Engineer: What is the target, and where is its site?

Analyst: It is an LprI family lysozyme inhibitor protein from Enterobacteriaceae, possibly a single domain. The site is mostly helical, with charged and polar side chains around hydrophobic ones. Every structure and outcome here is a prediction, not a measurement.

Engineer: The target sequence is: MTSPPPDEEYRIADTKLNDIWKKLPFEKRKFLIPSQRKWIKKQAICNQDMQCLIDMTNKRIIELESENEK

The starting binder, a nanobody, is: QVQLQESGGGSVQAGGSLKLSCAASGRTLIGFSMGWFRQAPGQDREFVATIDIDGDTNYADSVKGRFTISRDNAKNTGYLQMNSLKPEDTAVYYCAALLGGEELSASEVDYWGQGTQVTVSS

Folding the sequences together gives this model.
């Protein structure tokens, strides 16, 4: 049992997502604002389901990392 | 399921000071601009101050030189130091968080707090 508790795992993923967002060039962030708002609303459907939150956040990290490499 | 909770409001005499806090939970707000708006009875919600993700600040002309916005990302908390308060500053003060925009109209706010009353007596 070496993985962090689910709430800590979510906090780690959430912090990483926010760091990636902050580090995006301004023009890319501006372009992505509508999709980020849509993503935030979709993630709210998870409510308190920590695995849902973790999975959605990790997927979004990958999506944003792909945008940064363009 | 983001919550913004204001605190530090109250009553003070003109010339006095108050410091408002806005604690965020449910999500880290490092990637958001944070701001303060206020609303007096019968009036529209009015912009007061913002601090963006880079720490750059903007203030309404009516509060420049008297109010200071700041943030502590480690505590997921924003602050508004209000000095030299005037009766005209009496309002409910709302914390705000938003993904983007240097222009801060109420329509661009993504998360609102519940509000805290500030009353300045002459």
């Amino acid at each position: 049992m070496t993985s962090p508790p689910p709430d800590e795992e979510y906090r780690i993923a959430d912090t990483k997502l926010n760091d990636i967002w902050k580090k995006l060039p301004f023009e890319k962030r501006k372009f992505l604002i509508p999709s980020q708002r849509k993503w935030i609303k979709k993630q709210a459907i998870c409510n308190q389901d920590m695995q849902c939150l973790i999975d959605m956040t990790n997927k979004r990290i990958i999506e944003l990392e792909s945008e940064n490499e363009k | 399921q983001v919550q913004l909770q204001e605190s530090g409001g109250g009553s003070v005499q003109a010339g006095g000071s108050l410091k408002l806090s806005c604690a965020a939970s449910g999500r880290t707000l490092i990637g958001f601009s944070m701001g303060w708006f206020r609303q007096a009875p019968g009036q529209d919600r009015e912009f007061v101050a913002t601090i963006d993700i880079d720490g750059d600040t903007n203030y309404a002309d009516s509060v420049k030189g008297r109010f200071t916005i700041s943030r502590d990302n480690a505590k997921n908390t924003g602050y508004l130091q209000m000095n030299s308060l005037k009766p005209e500053d009496t309002a409910v003060y709302y914390c705000a968080a938003l993904l983007g925009g240097e222009e801060l109209s109420a329509s661009e706010v993504d998360y609102w707090g519940q509000g805290t009353q500030v009353t300045v007596s002459s």

Numbering is sequential along each chain. The first candidate changes binder leucine 29 to tyrosine, glycine 31 to leucine and aspartate 110 to glutamate. Leu29 grazes target Asn18, Gly31's backbone hydrogen-bonds to target Asn18 and Trp21, and Asp110 salt-bridges target Arg37. Is affinity likely to rise or fall?

Analyst: Likely to fall sharply, with no reliable pose. Leucine may crowd the close approach at 31, but the swaps can't be separated.

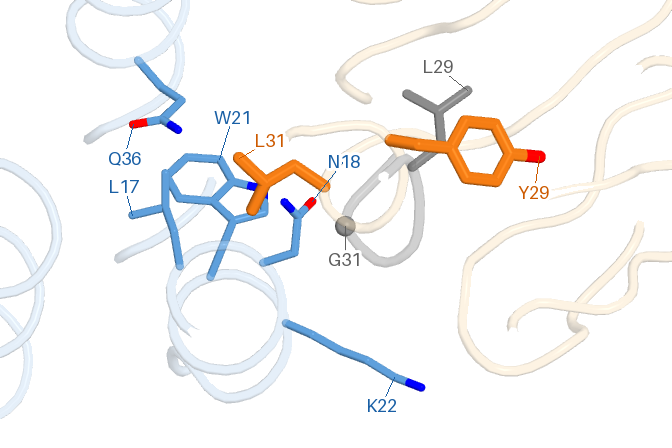
Glycine 31 to leucine and leucine 29 to tyrosine, overlaid on the earlier pose near target Asn18 and Trp21, with old side chains gray, new ones orange and target residues blue. Each close-up shows one of several predicted models, with close polar atoms joined by dashes; the text goes by what most predictions agree on, which may be fewer bonds.

Engineer: Leu99, in CDR3, packs against target Trp21, Gln36, Arg37 and Ile40. Changing leucine 99 to isoleucine would impair recognition. True?

Analyst: True, as predicted here. The pose becomes uncertain, so no contacts explain it, and the starting design stays.

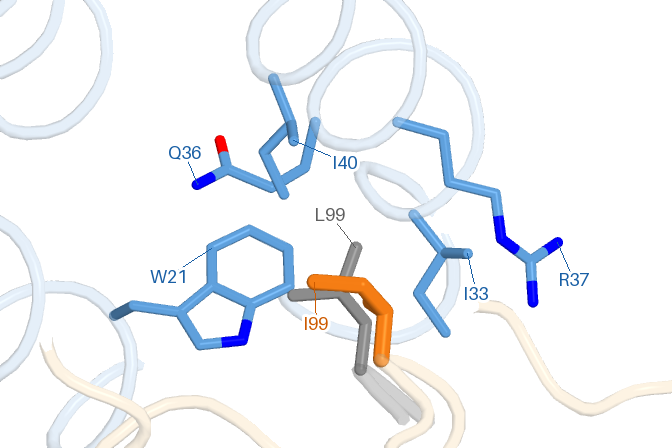
Leucine 99 to isoleucine near target Trp21 and Ile40.

Engineer: Evaluate threonine 28 to serine, isoleucine 30 to serine and glycine 31 to alanine, all in CDR1. Thr28 hydrogen-bonds to target Asp14 and Asn18, Ile30 brushes Asn18, Lys22 and their neighbors, and Gly31 bonds to Asn18 and Trp21.

Analyst: Predicted affinity increases, making this the best design so far. Ser28 keeps the backbone bonds, Ser30 makes little contact, and Ala31 packs on target Asn18, Trp21 and Lys22. Binder Arg27 gains a bond to Asn18, and Glu108 a salt bridge to Arg37. Small side chains may seat the loop better, though none earns individual credit.

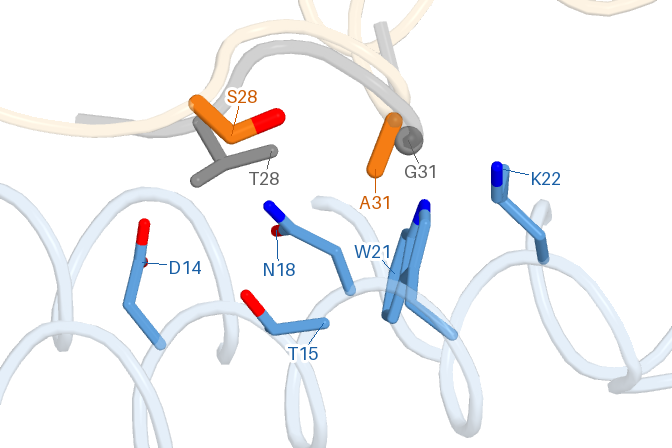
Threonine 28 to serine and glycine 31 to alanine near target Asp14, Asn18 and Trp21.

Engineer: Gly26 only grazes target Tyr10. What is the expected affinity change for glycine 26 to glutamate?

Analyst: A large predicted decrease. Glutamate adds no real contact, while binder Arg27 loses Asn18, Leu99 loses Trp21 and Tyr111 loses Ile40. Perhaps the loop needs glycine's flexibility.

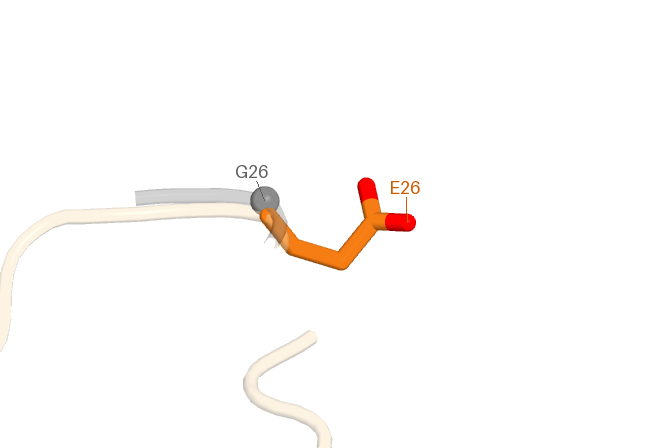
Glycine 26 to glutamate, with no target residue close enough to draw.

Engineer: Suppose we change serine 30 to glutamate, aspartate 54 to serine and glutamate 102 to valine. Ser30 brushes target Asn18 and Lys22, Asp54 has no steady partner, and Glu102 grazes target Phe26. What happens to binding?

Analyst: Modelled binding decreases. Glu30 salt-bridges Lys22 but sits near the target's like-charged Asp19, which may offset the gain. Binder Arg27 loses Asn18, and the other new residues make no steady contact.

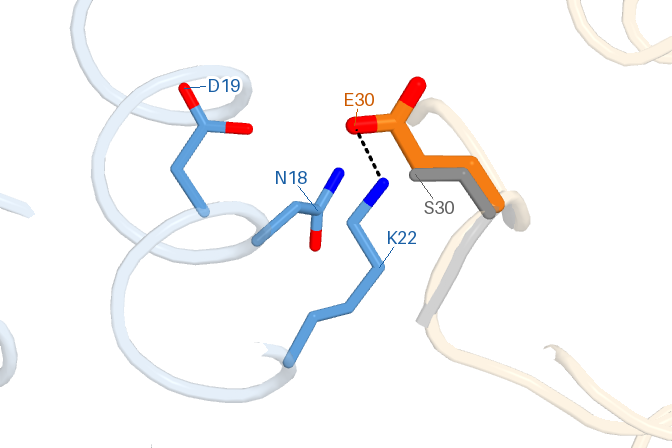
Serine 30 to glutamate near target Asn18, Asp19 and Lys22.

Engineer: Now leucine 99 to isoleucine with the revised CDR1. Leu99 still packs on target Trp21, Gln36, Arg37 and Ile40. Where does it land against the best design so far?

Analyst: Above it in the predictions, so it carries forward. Isoleucine keeps the same partners, while binder Arg27, Ser28 and Ser30 gain hydrogen bonds to Gln43, Asn18 and Lys22, respectively. Its branched shape apparently helps only with the right neighbors.

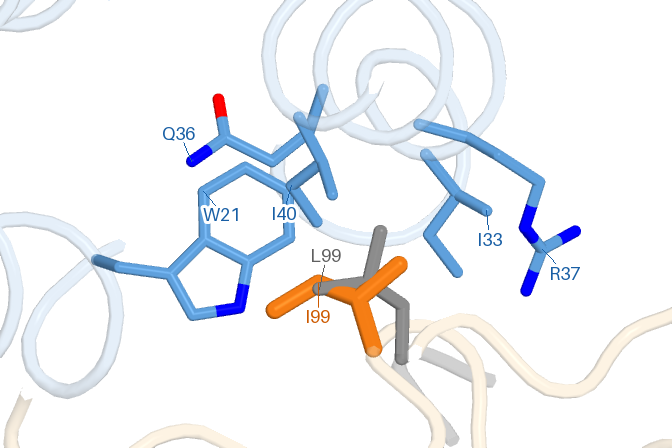
Leucine 99 to isoleucine among target Trp21, Gln36, Arg37 and Ile40.

Engineer: Assess serine 30 to aspartate with isoleucine 53 to tryptophan. Ser30 hydrogen-bonds to target Lys22, and Ile53, in CDR2, lightly touches Lys22 and Arg29.

Analyst: Likely to gain affinity, and both swaps are kept. Asp30 makes only glancing contact, but Trp53 packs on Lys22 and Arg29. A broad aromatic ring plausibly suits those long cationic side chains, although this candidate doesn't isolate it.

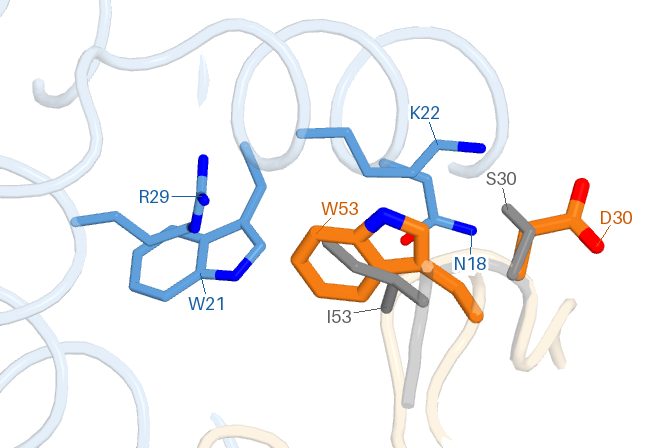
Isoleucine 53 to tryptophan and serine 30 to aspartate near target Lys22 and Arg29.

Engineer: Arg27 salt-bridges target Asp14 and bonds to Asn18, Ala31 packs on Asn18 and Lys22, and Phe32 on Ile40. Changing arginine 27 to leucine, alanine 31 to glutamine and phenylalanine 32 to tryptophan would impair recognition. True?

Analyst: True, severely so in the prediction, with no dependable pose. Lost charge pairing or added bulk could be responsible.

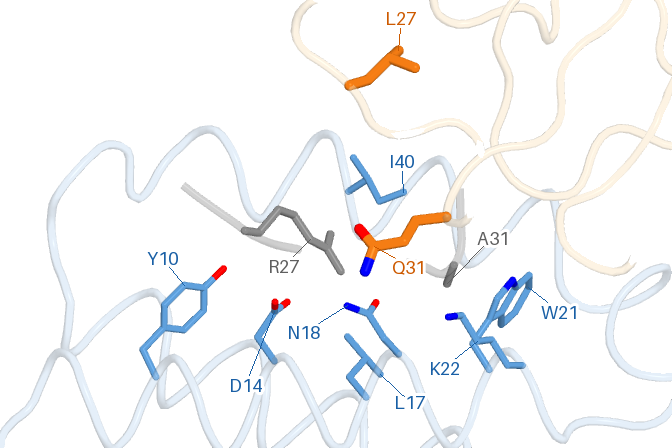
Alanine 31 to glutamine and arginine 27 to leucine near target Asp14, Asn18 and Lys22.

Engineer: Evaluate serine 28 to glycine. Ser28 bonds to target Asp14 and Asn18 through its backbone, and to Asn18 through its side chain.

Analyst: Computed affinity decreases greatly. The backbone bonds survive, but the hydroxyl's bond is gone. That bond probably matters, and glycine may also loosen the loop.

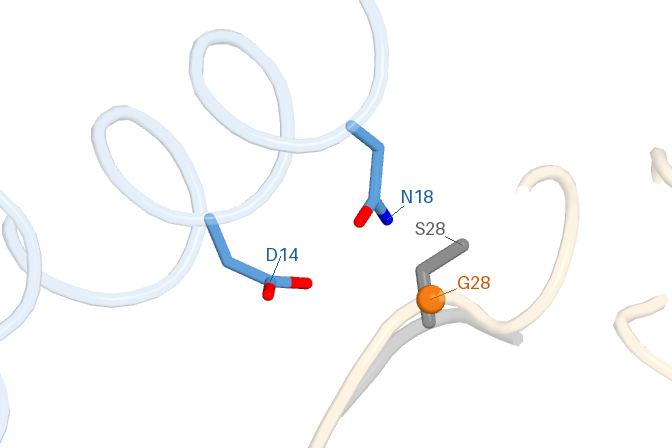
Serine 28 to glycine near target Asp14 and Asn18.

Engineer: What change is expected for aspartate 30 to tryptophan with tryptophan 53 to aspartate? Asp30 skims target Asn18 and Lys22, while Trp53 packs on Lys22 and Arg29.

Analyst: A large drop in predicted affinity, and the pose is unresolved. Moving the ring probably sacrifices packing at 53 and may crowd 30.

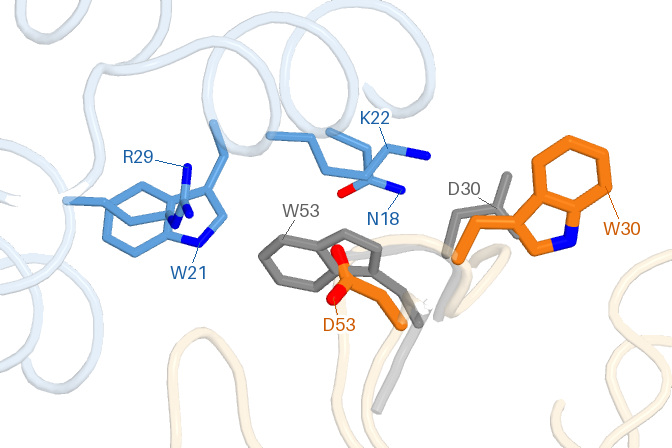
Aspartate 30 to tryptophan and tryptophan 53 to aspartate, overlaid on the earlier pose near target Lys22 and Arg29.

Engineer: Suppose we change alanine 31 to asparagine, phenylalanine 32 to isoleucine and aspartate 110 to arginine. Ala31 packs on target Asn18 and Lys22, Phe32 and Asp110 touch Ile40, and Asp110 salt-bridges Arg37. What happens?

Analyst: Predicted binding falls steeply, leaving no trustworthy pose. Arg110 would face a like charge in target Arg37, one plausible cause among the three swaps.

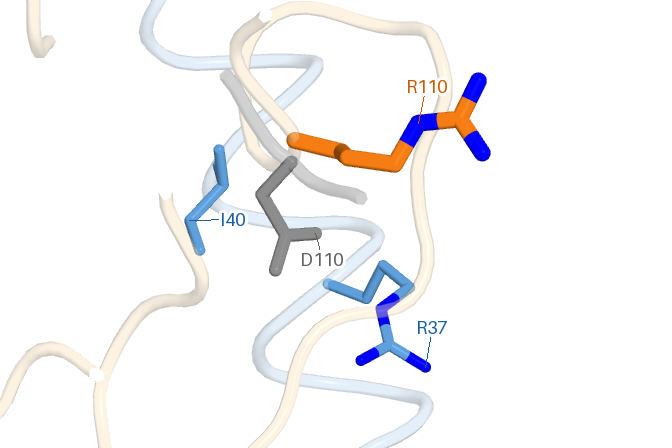
Aspartate 110 to arginine, overlaid on the earlier pose near target Arg37 and Ile40.

Engineer: Take glycine 26 to threonine, arginine 27 to serine and tyrosine 111 to isoleucine. Gly26 grazes target Tyr10, Arg27 holds Asp14 and Asn18, and Tyr111 packs on Ile40. Where does this land?

Analyst: Far below the best design so far, as modelled. Thr26 bonds to target Gln48, Ser27 bonds to Tyr10, and Ile111 still touches Ile40. But the Asp14 salt bridge disappears and binder Ser28 loses Asn18. New peripheral contacts seem poor compensation for central ones.

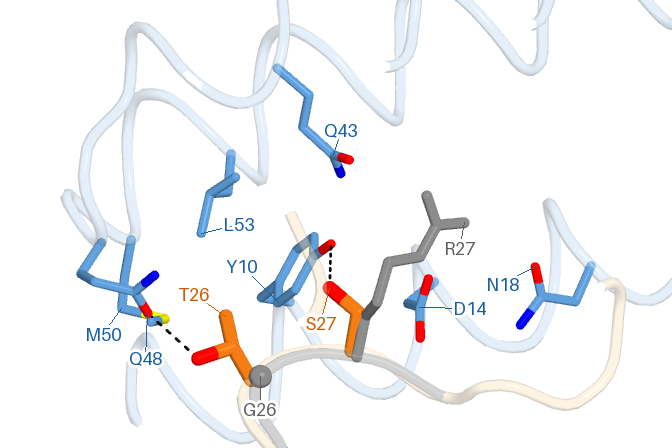
Arginine 27 to serine and glycine 26 to threonine near target Tyr10, Asp14 and Gln48.

Engineer: Assess serine 28 to arginine, phenylalanine 32 to tyrosine and glycine 100 to methionine. Ser28 bonds to target Asp14 and Asn18, Phe32 packs on Ile40, and Gly100 brushes Ile33 and Arg37.

Analyst: Likely to lose much affinity. Tyr32 keeps Ile40 and Met100 packs on Ile33, but Arg28 retains only the backbone bonds, and binder Ile99 trades Ile40 for Ile33. The missing hydroxyl or shifted packing may be responsible.

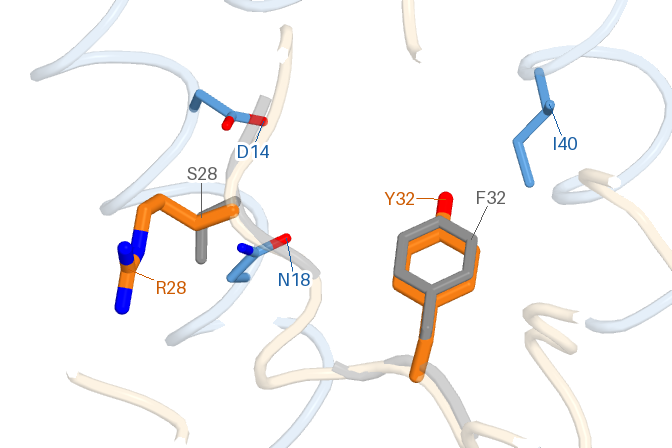
Serine 28 to arginine and phenylalanine 32 to tyrosine near target Asp14, Asn18 and Ile40.

Engineer: Trp53 packs on target Lys22 and Arg29, Gly101 has no steady partner, and Glu108 packs on Arg37 with a backbone bond. Changing tryptophan 53 to serine, glycine 101 to proline and glutamate 108 to aspartate would impair recognition. True?

Analyst: True, by prediction. Pro101 packs on target Ile33 and Asp108 salt-bridges Arg37, but Ser53 makes no lasting contact. Losing the ring may outweigh both gains.

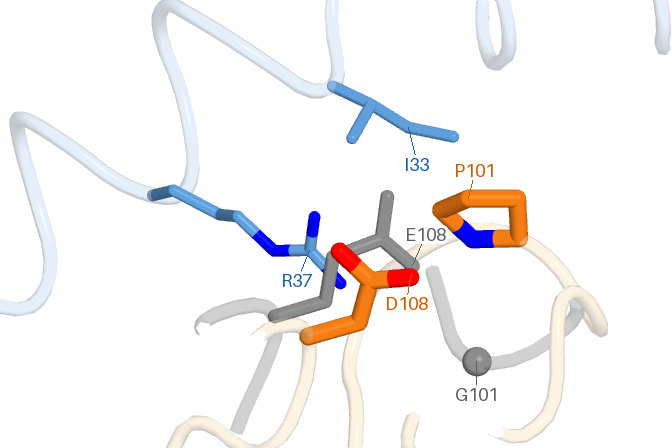
Glutamate 108 to aspartate and glycine 101 to proline near target Ile33 and Arg37.

Engineer: Evaluate tryptophan 53 to glutamate with glutamate 108 to aspartate. Again, Trp53 rests on target Lys22 and Arg29, and Glu108 on Arg37.

Analyst: Predicted affinity decreases sharply. Asp108 salt-bridges Arg37 and binder Glu102 pairs with target Lys30, yet Glu53 only grazes Arg29 and binder Ser28 loses its side-chain bond. Opposite charge seems no substitute for packing at 53, though Asp108 is never tested alone.

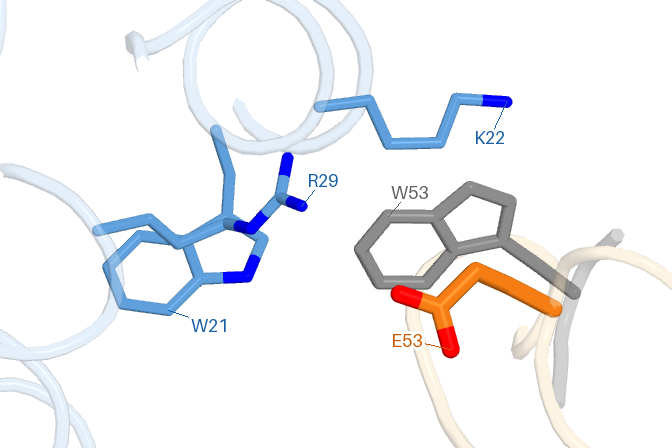
Tryptophan 53 to glutamate near target Lys22 and Arg29.

Engineer: What is expected for serine 28 to threonine, aspartate 110 to glycine and tyrosine 111 to phenylalanine? Ser28 bonds to target Asp14 and Asn18, Asp110 salt-bridges Arg37, and Tyr111 packs on Ile40.

Analyst: A large decrease in computed affinity, with no settled pose. The starting design accommodates Thr28, so removing Asp110's charge is the more obvious suspect, though unproven.

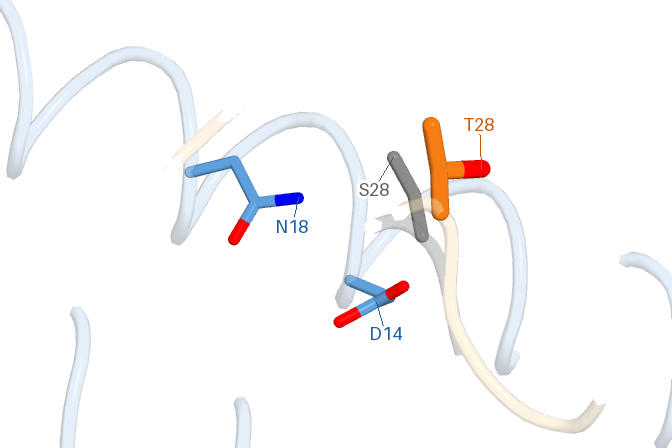
Serine 28 to threonine, overlaid on the earlier pose near target Asp14 and Asn18.

Engineer: Suppose we change isoleucine 99 to leucine. Ile99 now packs on target Trp21 and Ile40. What happens to binding?

Analyst: Modelled binding drops greatly. Leu99 touches Gln36, Arg37 and Ile40 but misses Trp21, and binder Asp110 loses Ile40. With these surrounding loops, isoleucine apparently fits better.

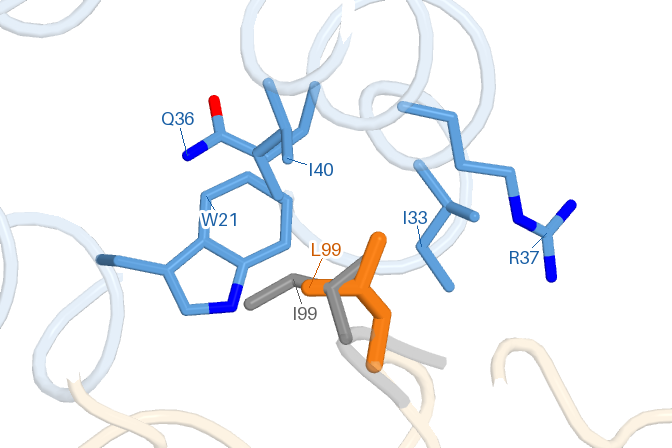
Isoleucine 99 to leucine near target Trp21, Gln36, Arg37 and Ile40.

Engineer: Which design comes out best overall?

Analyst: The one with Ser28, Asp30, Ala31, Trp53 and Ile99. It is predicted to be far better than the start, with a confidently modelled interface.

Its sequence is: QVQLQESGGGSVQAGGSLKLSCAASGRSLDAFSMGWFRQAPGQDREFVATIDWDGDTNYADSVKGRFTISRDNAKNTGYLQMNSLKPEDTAVYYCAALIGGEELSASEVDYWGQGTQVTVSS

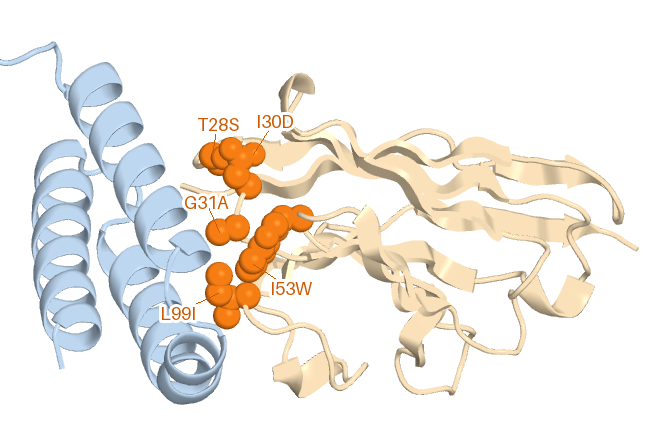
The final complex, with the target pale blue, the binder pale orange and side chains that differ from the start as orange spheres.

Engineer: So what does this target want from a binder?

Analyst: The predictions favor binder Arg27 and Ser28 holding target Asp14 and Asn18, a small Ala31 against Asn18 and Lys22, and a broad Trp53 on Lys22 and Arg29. Target Ile40 gathers binder Phe32, Tyr111 and Ile99, which also reaches Trp21 once CDR1 is revised. Target Arg37 takes a salt bridge from binder Asp110 and a backbone bond from Glu108.

They disfavor replacing Gly26 or losing the hydroxyl at 28. With less certainty, because those swaps come in groups, they also disfavor bulk at 31, small or acidic residues at 53, and removing the charges at 27 or 110.